# Reading a minibinder interface with a Bacillus RNase A-like domain

The target is an RNase A-like domain-containing protein from Bacillus, possibly just one domain of it: VPGGGLGAHEARGGHLLERHVGKTDEELLQRLESDTRITGASTFTDRATAENIANNVLNNPRNQELIQNWLNNSRNNRPLALPYSGNEIIGRGIQRGSTTIEEMTNAKIILKKDANGKFILTGYPN

The starting design is a 67-residue minibinder: MNEDDFKSDEELAEYIFKDFKEISFSFDGLSKEERIEVANLSLEELKEKGVSEEVYEKYKSKFEELL

Computed backbone of the complex, before any changes:
């Protein structure tokens, strides 16, 4: 993963690994119950899967163009959301209003910029 | 959607507000502190892009209601 892997991004302030990797079904259900505003709770299967998805998203040429435009735009400092779509199961989760944990093939990676450039703020299957 | 193609201040503000909601609440994506920060960045962008004071105050209230 550009920037030194997910651990390096988390050291800068991200929480992808803390919140969205290797969570149990019980942890996902608890999270959904504890915050009534979130639309769901999900987890990548394991760290290797999360690293692979983050690497794919950040090395995608179309995403690289979007990232560069975002970095060059001093008038837009909001986080950048980058989607991933795939055909293989990469995680699982539950949507608000459902009682069923679903297998997931899609994801989002959320970037934040700061004085030192950009880093992965969070990411999750969906 | 290209932010430069909005037809009105209201349409731009609504796009940014919807983006804030999605980023903040989808699948436990942001902490409370991060949601506050993104809301402030979103309001700064509205001001930077010169939306009318009426639109700005309307959306400031909408952001605050979710925080």
């Amino acid at each position: 993963v550009p920037g030194g892997g997910l651990g390096a991004h988390e050291a800068r302030g991200g929480h992808l690994l803390e919140r969205h990797v290797g969570k149990t079904d019980e942890e996902l259900l608890q999270r959904l119950e504890s915050d009534t505003r979130i639309t769901g709770a999900s987890t990548f299967t394991d760290r290797a899967t999360a690293e692979n998805i983050a690497n794919n998203v950040l090395n995608n040429p179309r995403n690289q163009e979007l990232i560069q435009n975002w970095l060059n735009n001093s008038r837009n400092n909001r986080p950048l959301a980058l989607p991933y779509s795939g055909n293989e199961i990469i995680g699982r989760g539950i949507q608000r209003g459902s009682t069923t944990i679903e297998e997931m093939t899609n994801a989002k990676i959320i970037l934040k910029k700061d004085a030192n450039g950009k880093f992965i703020l969070t990411g999750y299957p969906n | 959607m290209n932010e430069d193609d909005f037809k009105s201040d209201e349409e731009l503000a609504e796009y940014i507000f919807k983006d804030f909601k999605e980023i903040s609440f989808s699948f436990d994506g942001l902490s409370k502190e991060e949601r506050i920060e993104v809301a402030n960045l979103s309001l700064e962008e509205l001001k930077e892009k010169g939306v009318s004071e009426e639109v700005y105050e309307k959306y400031k209230s909408k952001f605050e209601e979710l925080l």

The site is rich in basic residues. The target's helices supply His15, Arg19 and Arg31, its strands supply Gly40, Lys112, Leu121 and Tyr124, and its loops carry Arg37 to Thr39 and Asn73 to Pro79. The binder meets this surface mainly with its first two helices and the loop between them.

All structures here are predictions, and the verdicts on binding are computed from their interfaces rather than measured. Each mutant is made from the running best and compared with it.

## 1. p.Ile16Gly/p.Leu41Lys

Predicted affinity falls steeply with p.Ile16Gly/p.Leu41Lys. In the starting design, binder Ile16 and Leu41 rest against target Arg78, and Leu41 also meets target Asn77. The mutant cannot be placed reliably, so its contacts are unknown. Glycine may destabilize the first helix, and lysine may be repelled by the arginine.

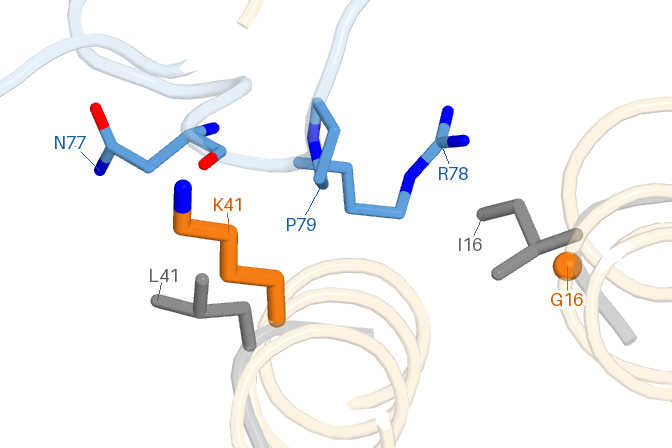
The p.Ile16Gly/p.Leu41Lys mutant is laid onto the earlier pose, with old side chains gray, new ones orange, and target Asn77, Arg78 and Pro79 blue. Here and below, any dashes link polar atoms that lie close in one sampled model; a bond that most other predictions lack is treated as absent in the text.

## 2. p.Glu34Ser/p.Leu41Ser

The p.Glu34Ser/p.Leu41Ser mutant has weaker predicted binding. On the binder's second helix, position 34 loses its hydrogen bond to target His15, while Ser41 keeps target Asn77 but lets go of Arg78. Serine is probably too short to cover these distances.

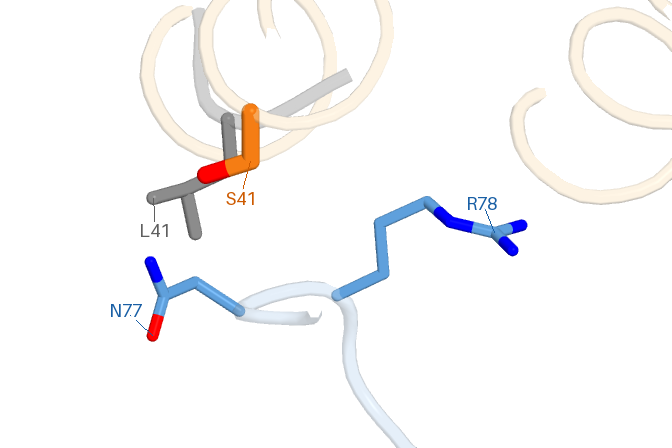
The p.Leu41Ser change is shown beside target Asn77 and Arg78.

## 3. p.Asp28Glu/p.Arg35Ile

With p.Asp28Glu/p.Arg35Ile, predicted affinity decreases. Asp28, in the binder's loop, forms salt bridges with target Arg19 and Arg31. Glu28 keeps the backbone hydrogen bond to target Gly40 but loses those bridges, suggesting that length matters as well as charge. Binder position 35 also gives up its salt bridge with target Asp35, so either change could be responsible.

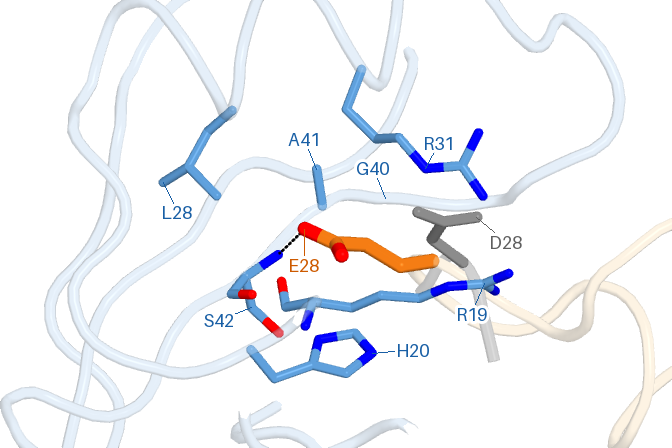
Target Arg19, His20, Arg31 and Gly40 surround p.Asp28Glu.

## 4. p.Asp28Ser/p.Leu30Gln

The loop changes p.Asp28Ser/p.Leu30Gln are predicted to be damaging. Binder Ser28 holds target Arg19 and Arg31 only through backbone hydrogen bonds, and Gln30 merely grazes target Leu121, where leucine sat snugly. Lost charge pairing and poorer hydrophobic contact are both plausible costs.

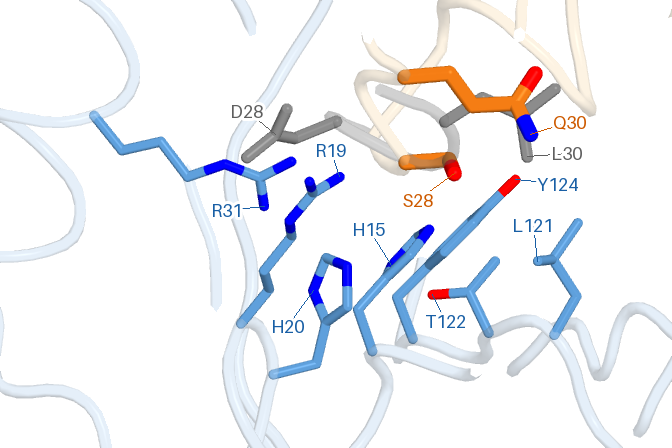
The p.Asp28Ser/p.Leu30Gln changes appear with target Arg19, Arg31 and Leu121.

## 5. p.Asp19His/p.Leu41Pro

Predicted binding is weaker for p.Asp19His/p.Leu41Pro. On the binder's first helix, His19 leans on target Arg78 and Pro79 and hydrogen-bonds to the latter's backbone, but the aspartate's salt bridge to that arginine is gone. Binder Pro41 also loses touch with target Arg78, and may distort the second helix.

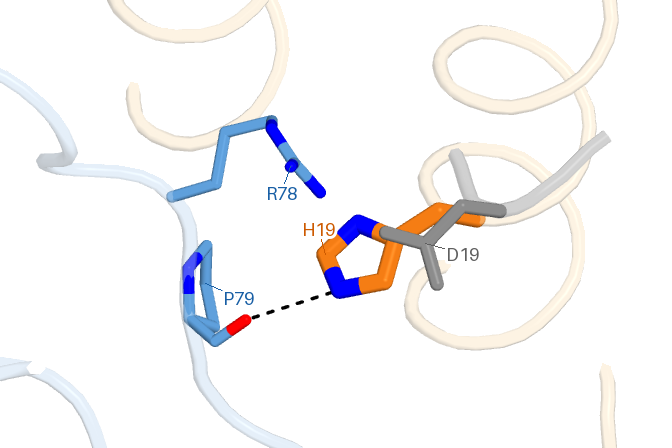
The p.Asp19His change is drawn next to target Arg78 and Pro79.

## 6. p.Glu3Arg/p.Leu66Lys

Predicted affinity falls with p.Glu3Arg/p.Leu66Lys. Reversing the charge near the binder's N terminus removes a salt bridge to target Arg78, and Arg3 finds no lasting partner. In the third helix, binder position 66 loses its backbone hydrogen bond to target Arg37. Both changes bring positive charge toward arginines, probably a poor match.

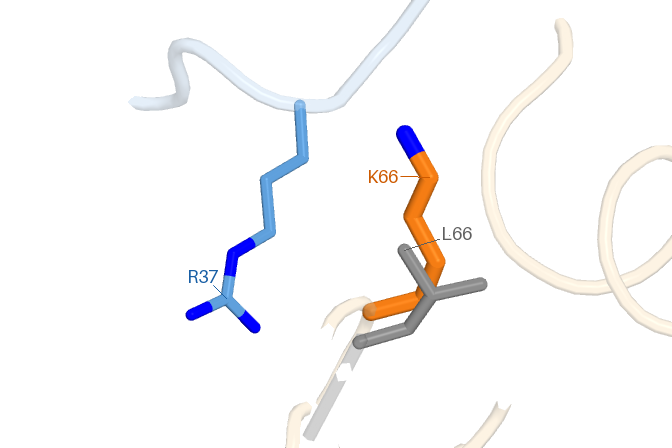
This view shows p.Leu66Lys with target Arg37.

## 7. p.Phe27Gly/p.Val38Phe

Predicted affinity increases with p.Phe27Gly/p.Val38Phe, which becomes the running best. Binder Phe27 lay across a broad patch including target Ala41 and Tyr124. Gly27 gives that up for main-chain hydrogen bonds with target Thr39 and Gly40, perhaps because glycine lets the loop approach closely.

On the second helix, binder Phe38 reaches target Arg78 as well as Pro79, which valine already touched. Either change could supply the gain, which comes despite lost salt bridges to target Arg19 and Lys108.

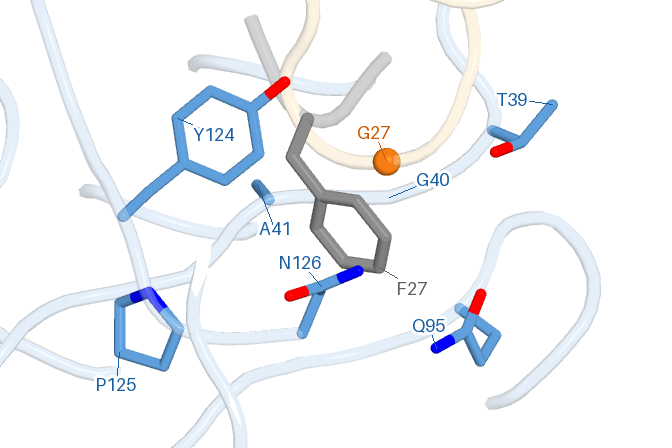
The p.Phe27Gly change is seen against target Thr39, Gly40, Ala41 and Tyr124.

## 8. p.Phe25Arg/p.Phe38Tyr

The p.Phe25Arg/p.Phe38Tyr pair is predicted to be severely damaging. Binder Phe25, at the end of the first helix, lies against target Arg37. Arg25 stays there and adds a hydrogen bond to its backbone, while binder Tyr38 keeps target Arg78 and Pro79. The contacts do not explain so large a drop, though adjacent positive charges or a partly buried hydroxyl might.

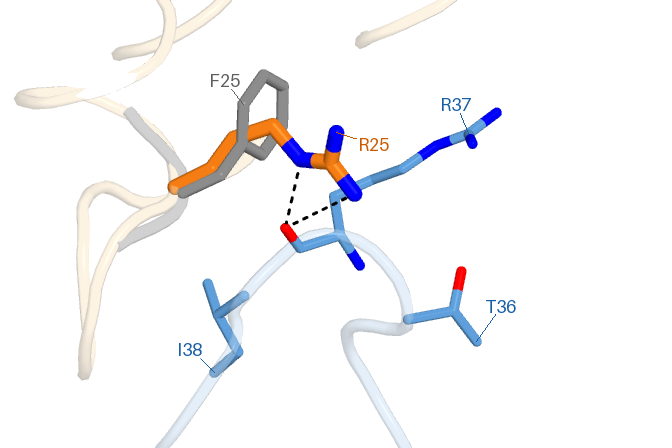
Target Thr36, Arg37 and Ile38 are drawn around p.Phe25Arg.

## 9. p.Leu30Tyr/p.Leu66Gln

For p.Leu30Tyr/p.Leu66Gln, predicted binding is much weaker. Binder Gln66 preserves the backbone hydrogen bond to target Arg37. Binder Tyr30 settles against target His15 and Leu121 but loses leucine's backbone bond to target Arg31, and binder Gly27 lets go of target Thr39. The larger ring may push the loop out of register.

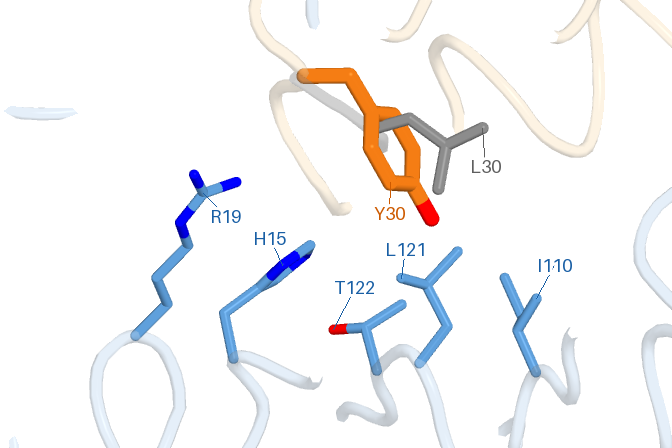
With the old binder laid onto the new pose, p.Leu30Tyr appears near target His15, Arg19 and Leu121.

## 10. p.Ser26Gly/p.Leu30Phe

Predicted affinity decreases sharply with p.Ser26Gly/p.Leu30Phe. Binder position 26 loses its backbone hydrogen bond to target Tyr124, and Phe30 trades the bond to target Arg31 for contact with target Leu121. Main-chain pairing between binder Gly27 and target Thr39 breaks again, consistent with an aromatic residue at position 30 disturbing the loop.

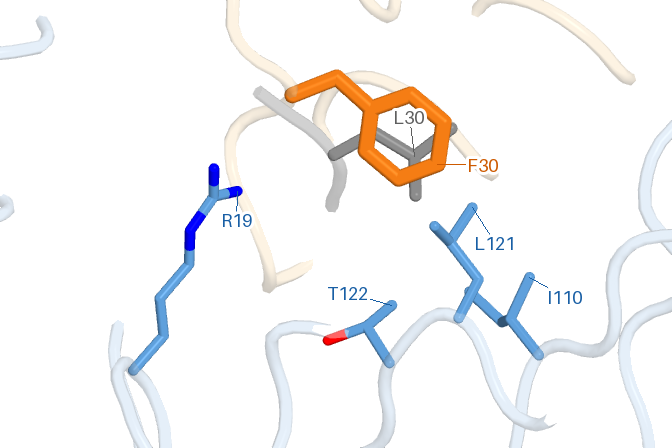
The p.Leu30Phe change sits among target Arg19, Ile110, Leu121 and Thr122.

## 11. p.Glu3Tyr/p.Ser26Gly

The p.Glu3Tyr/p.Ser26Gly pair is predicted to be advantageous, and both changes join the running best. Binder Tyr3 exchanges the salt bridge with target Arg78 for a hydrogen bond to target Asn73 and close contact with Asn73 and Arg75. A ring tipped with a hydroxyl seems well suited to this polar loop.

Here binder Gly26 keeps the backbone bond to target Tyr124. Its presence in this mutant points to Phe30 as the likelier problem in the previous one.

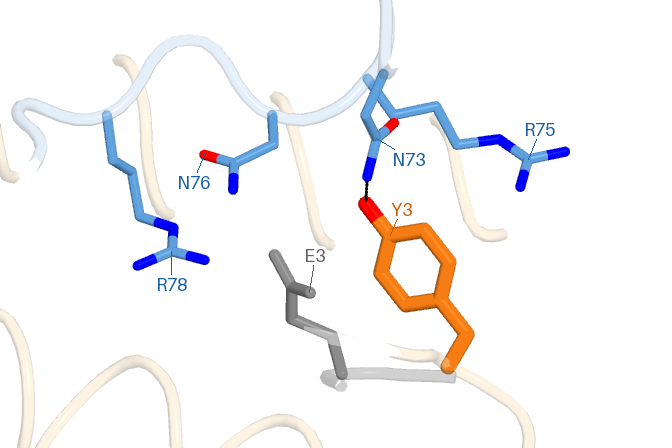
The p.Glu3Tyr change is shown with target Asn73, Arg75, Asn76 and Arg78.

## 12. p.Tyr3Glu/p.Ser42Ala

With p.Tyr3Glu/p.Ser42Ala, predicted affinity falls. Binder Glu3 regains its salt bridge to target Arg78 and hydrogen-bonds to target Asn76, but abandons target Asn73 and Arg75. Binder Ala42 touches target Arg78 just as serine did. This suggests that tyrosine is preferred at position 3, although the alanine could contribute.

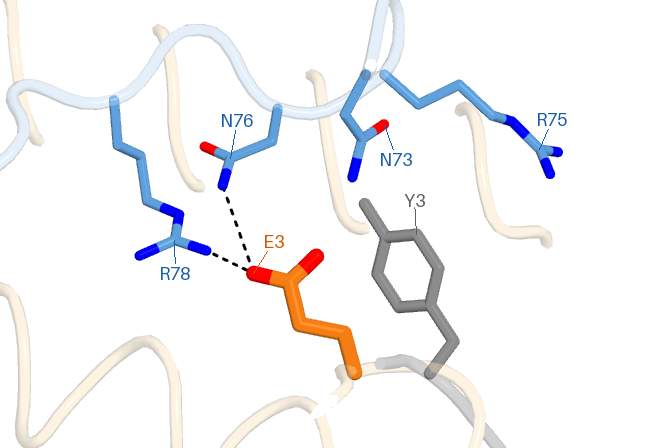
Target Asn73, Arg75, Asn76 and Arg78 frame p.Tyr3Glu.

## 13. p.Ile16Phe/p.Leu30Phe

The p.Ile16Phe/p.Leu30Phe mutant has far weaker predicted binding. Binder position 16 still meets target Arg78, while Phe30 again contacts target Leu121 and loses the backbone bond to target Arg31. Binder Tyr3 also stops nestling against target Asn73 and Arg75, so the added bulk may be felt across the interface.

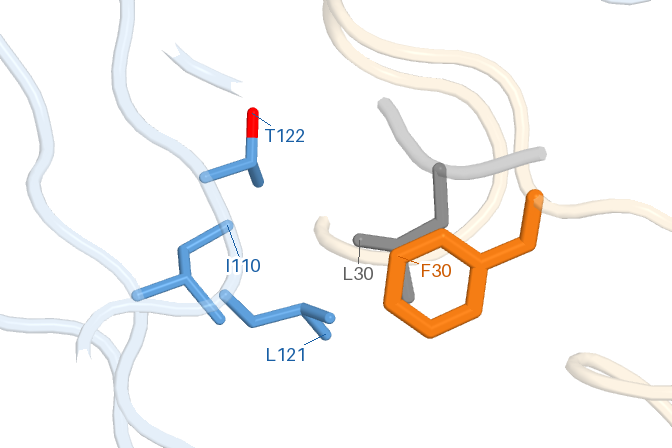
The p.Leu30Phe change is drawn with target Ile110, Leu121 and Thr122.

## 14. p.Gly27Pro/p.Leu30Phe

A large fall in predicted affinity follows p.Gly27Pro/p.Leu30Phe. Binder Pro27 touches target Gly40, Ala41 and Tyr124 but loses glycine's main-chain pairing, as might be expected of a rigid residue with no amide hydrogen. The binder shifts, and its Tyr3 leaves target Asn73 and Arg75. Binder Phe30, again against target Leu121, prevents any separate judgment of proline.

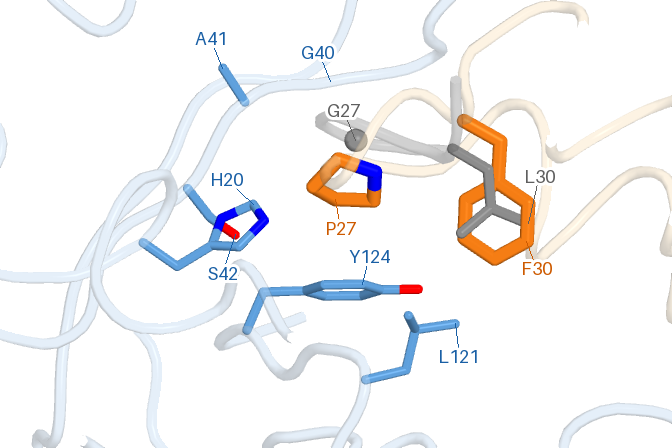
The old binder is laid onto the new pose to show p.Gly27Pro/p.Leu30Phe with target Gly40, Ala41, Leu121 and Tyr124.

## 15. p.Gly26His/p.Phe38Trp

Predicted binding is much weaker with p.Gly26His/p.Phe38Trp. In place of glycine's backbone bond to target Tyr124, binder His26 hydrogen-bonds to target Gly40 and Ser42. Binder Trp38 keeps target Pro79 but swaps Arg78 for Ile110. The whole binder moves and its Tyr3 contacts disappear, suggesting that the larger side chains find partners at the expense of overall fit.

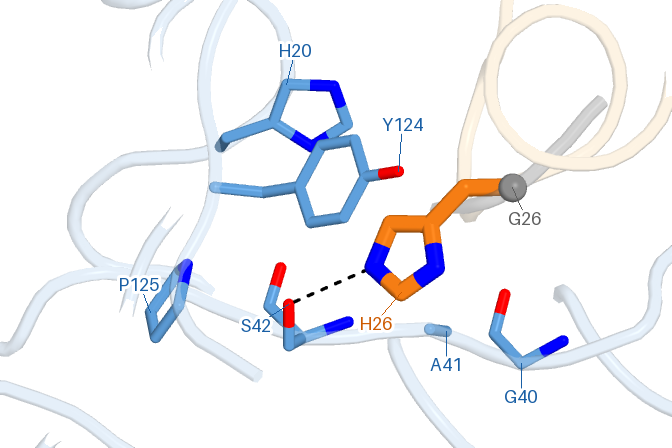
Target Gly40, Ala41, Ser42 and Tyr124 accompany p.Gly26His, with the old binder laid onto the new pose.

## 16. p.Glu48Asp/p.Lys49Val

The p.Glu48Asp/p.Lys49Val pair is predicted to be tolerated, with essentially no difference, and is not carried forward. Both positions, late in the binder's second helix, touch target Arg75 before and after. This part of the interface appears undemanding about side-chain identity.

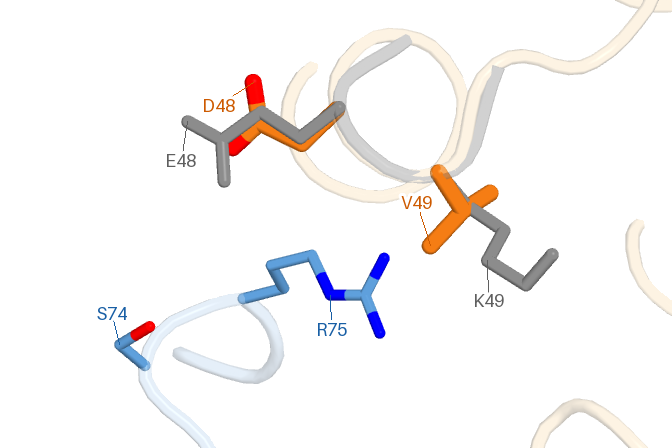
The p.Glu48Asp/p.Lys49Val changes lie beside target Ser74 and Arg75.

## 17. p.Glu34Lys/p.Glu37Leu

Predicted affinity decreases greatly for p.Glu34Lys/p.Glu37Leu. In the running best, binder Glu34 and Glu37 form salt bridges with target Arg19 and Lys112, respectively. No trustworthy arrangement emerges for the mutant. Reversing one charge and removing the other probably spoils the helix's match to this basic surface.

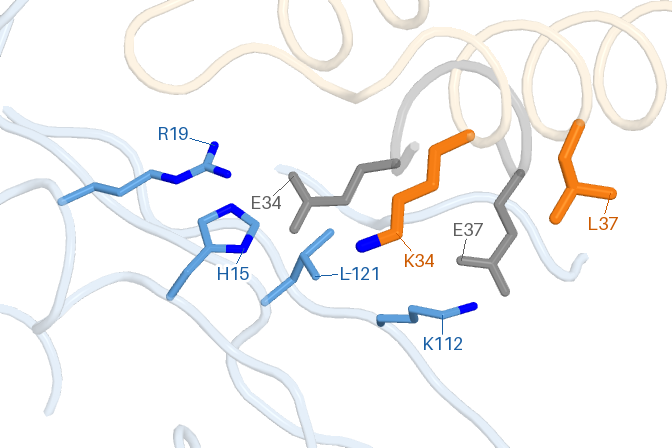
The p.Glu34Lys/p.Glu37Leu changes are shown with target His15, Arg19, Lys112 and Leu121.

## 18. p.Glu34Thr/p.Leu41Val

The p.Glu34Thr/p.Leu41Val changes are predicted to be highly damaging. Binder Thr34 keeps target Leu121 but loses the salt bridge to target Arg19. Binder Val41 touches target Arg78 as well as Asn77, yet binder Tyr3 loses its hold on target Asn73 and Arg75. Besides the missing charge, these β-branched residues may suit the helix poorly.

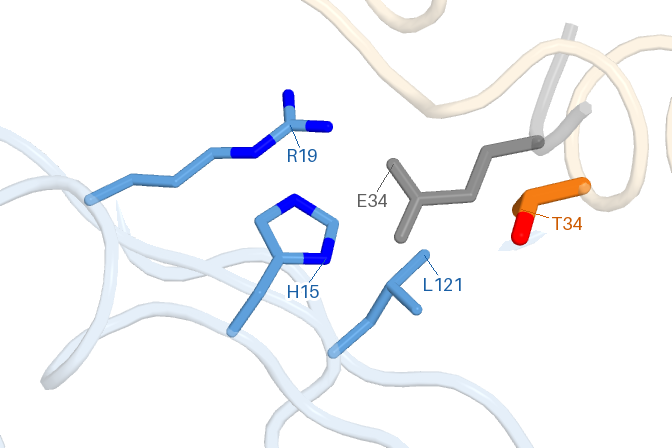
Target His15, Arg19 and Leu121 are drawn around p.Glu34Thr.

## The overall best design

Mutant 11 is the overall best, carrying p.Glu3Tyr/p.Ser26Gly/p.Phe27Gly/p.Val38Phe relative to the start. Its predicted binding is far stronger than the starting design's, and its interface is modelled with confidence.

Its sequence is: MNYDDFKSDEELAEYIFKDFKEISFGGDGLSKEERIEFANLSLEELKEKGVSEEVYEKYKSKFEELL

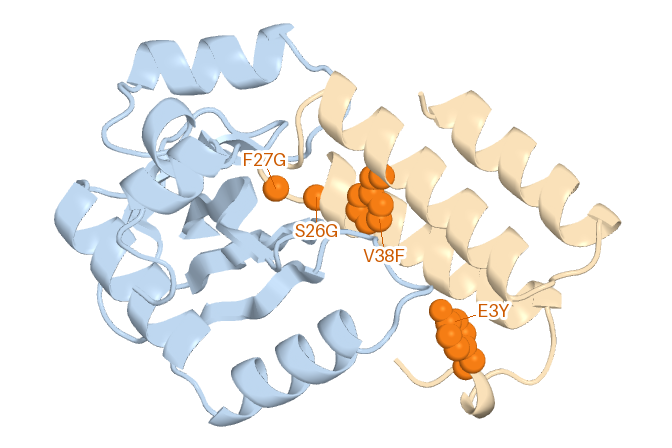
The whole final complex shows the target in pale blue and the binder in pale orange, with side chains that differ from the start as orange spheres.

## What this target wants from a binder

The predictions favor a slim binder loop whose backbone can hydrogen-bond to target Thr39, Gly40, Tyr124 and Arg31. Here that means glycine at binder positions 26 and 27, aspartate at 28 and leucine at 30. They also favor acidic side chains opposite the target's basic ones: binder Asp19 and Glu45 face target Arg78, while binder Glu22, Asp28, Glu34 and Glu37 face target Lys108, Arg31, Arg19 and Lys112, respectively.

Along the target loop from Asn73 to Pro79, the preferred design places aromatic Tyr3 and Phe38 together with aliphatic Ile16 and Leu41. Binder Phe25 covers target Arg37, and binder positions 48 and 49 appear to allow some variation.

The predictions argue against new positive charges near target arginines, added bulk at binder position 26, and replacing binder Glu34 or Leu41. Most consistently, every mutant with an aromatic residue at binder position 30 has much weaker predicted binding. Because the changes come in pairs, each preference at a single position remains an inference.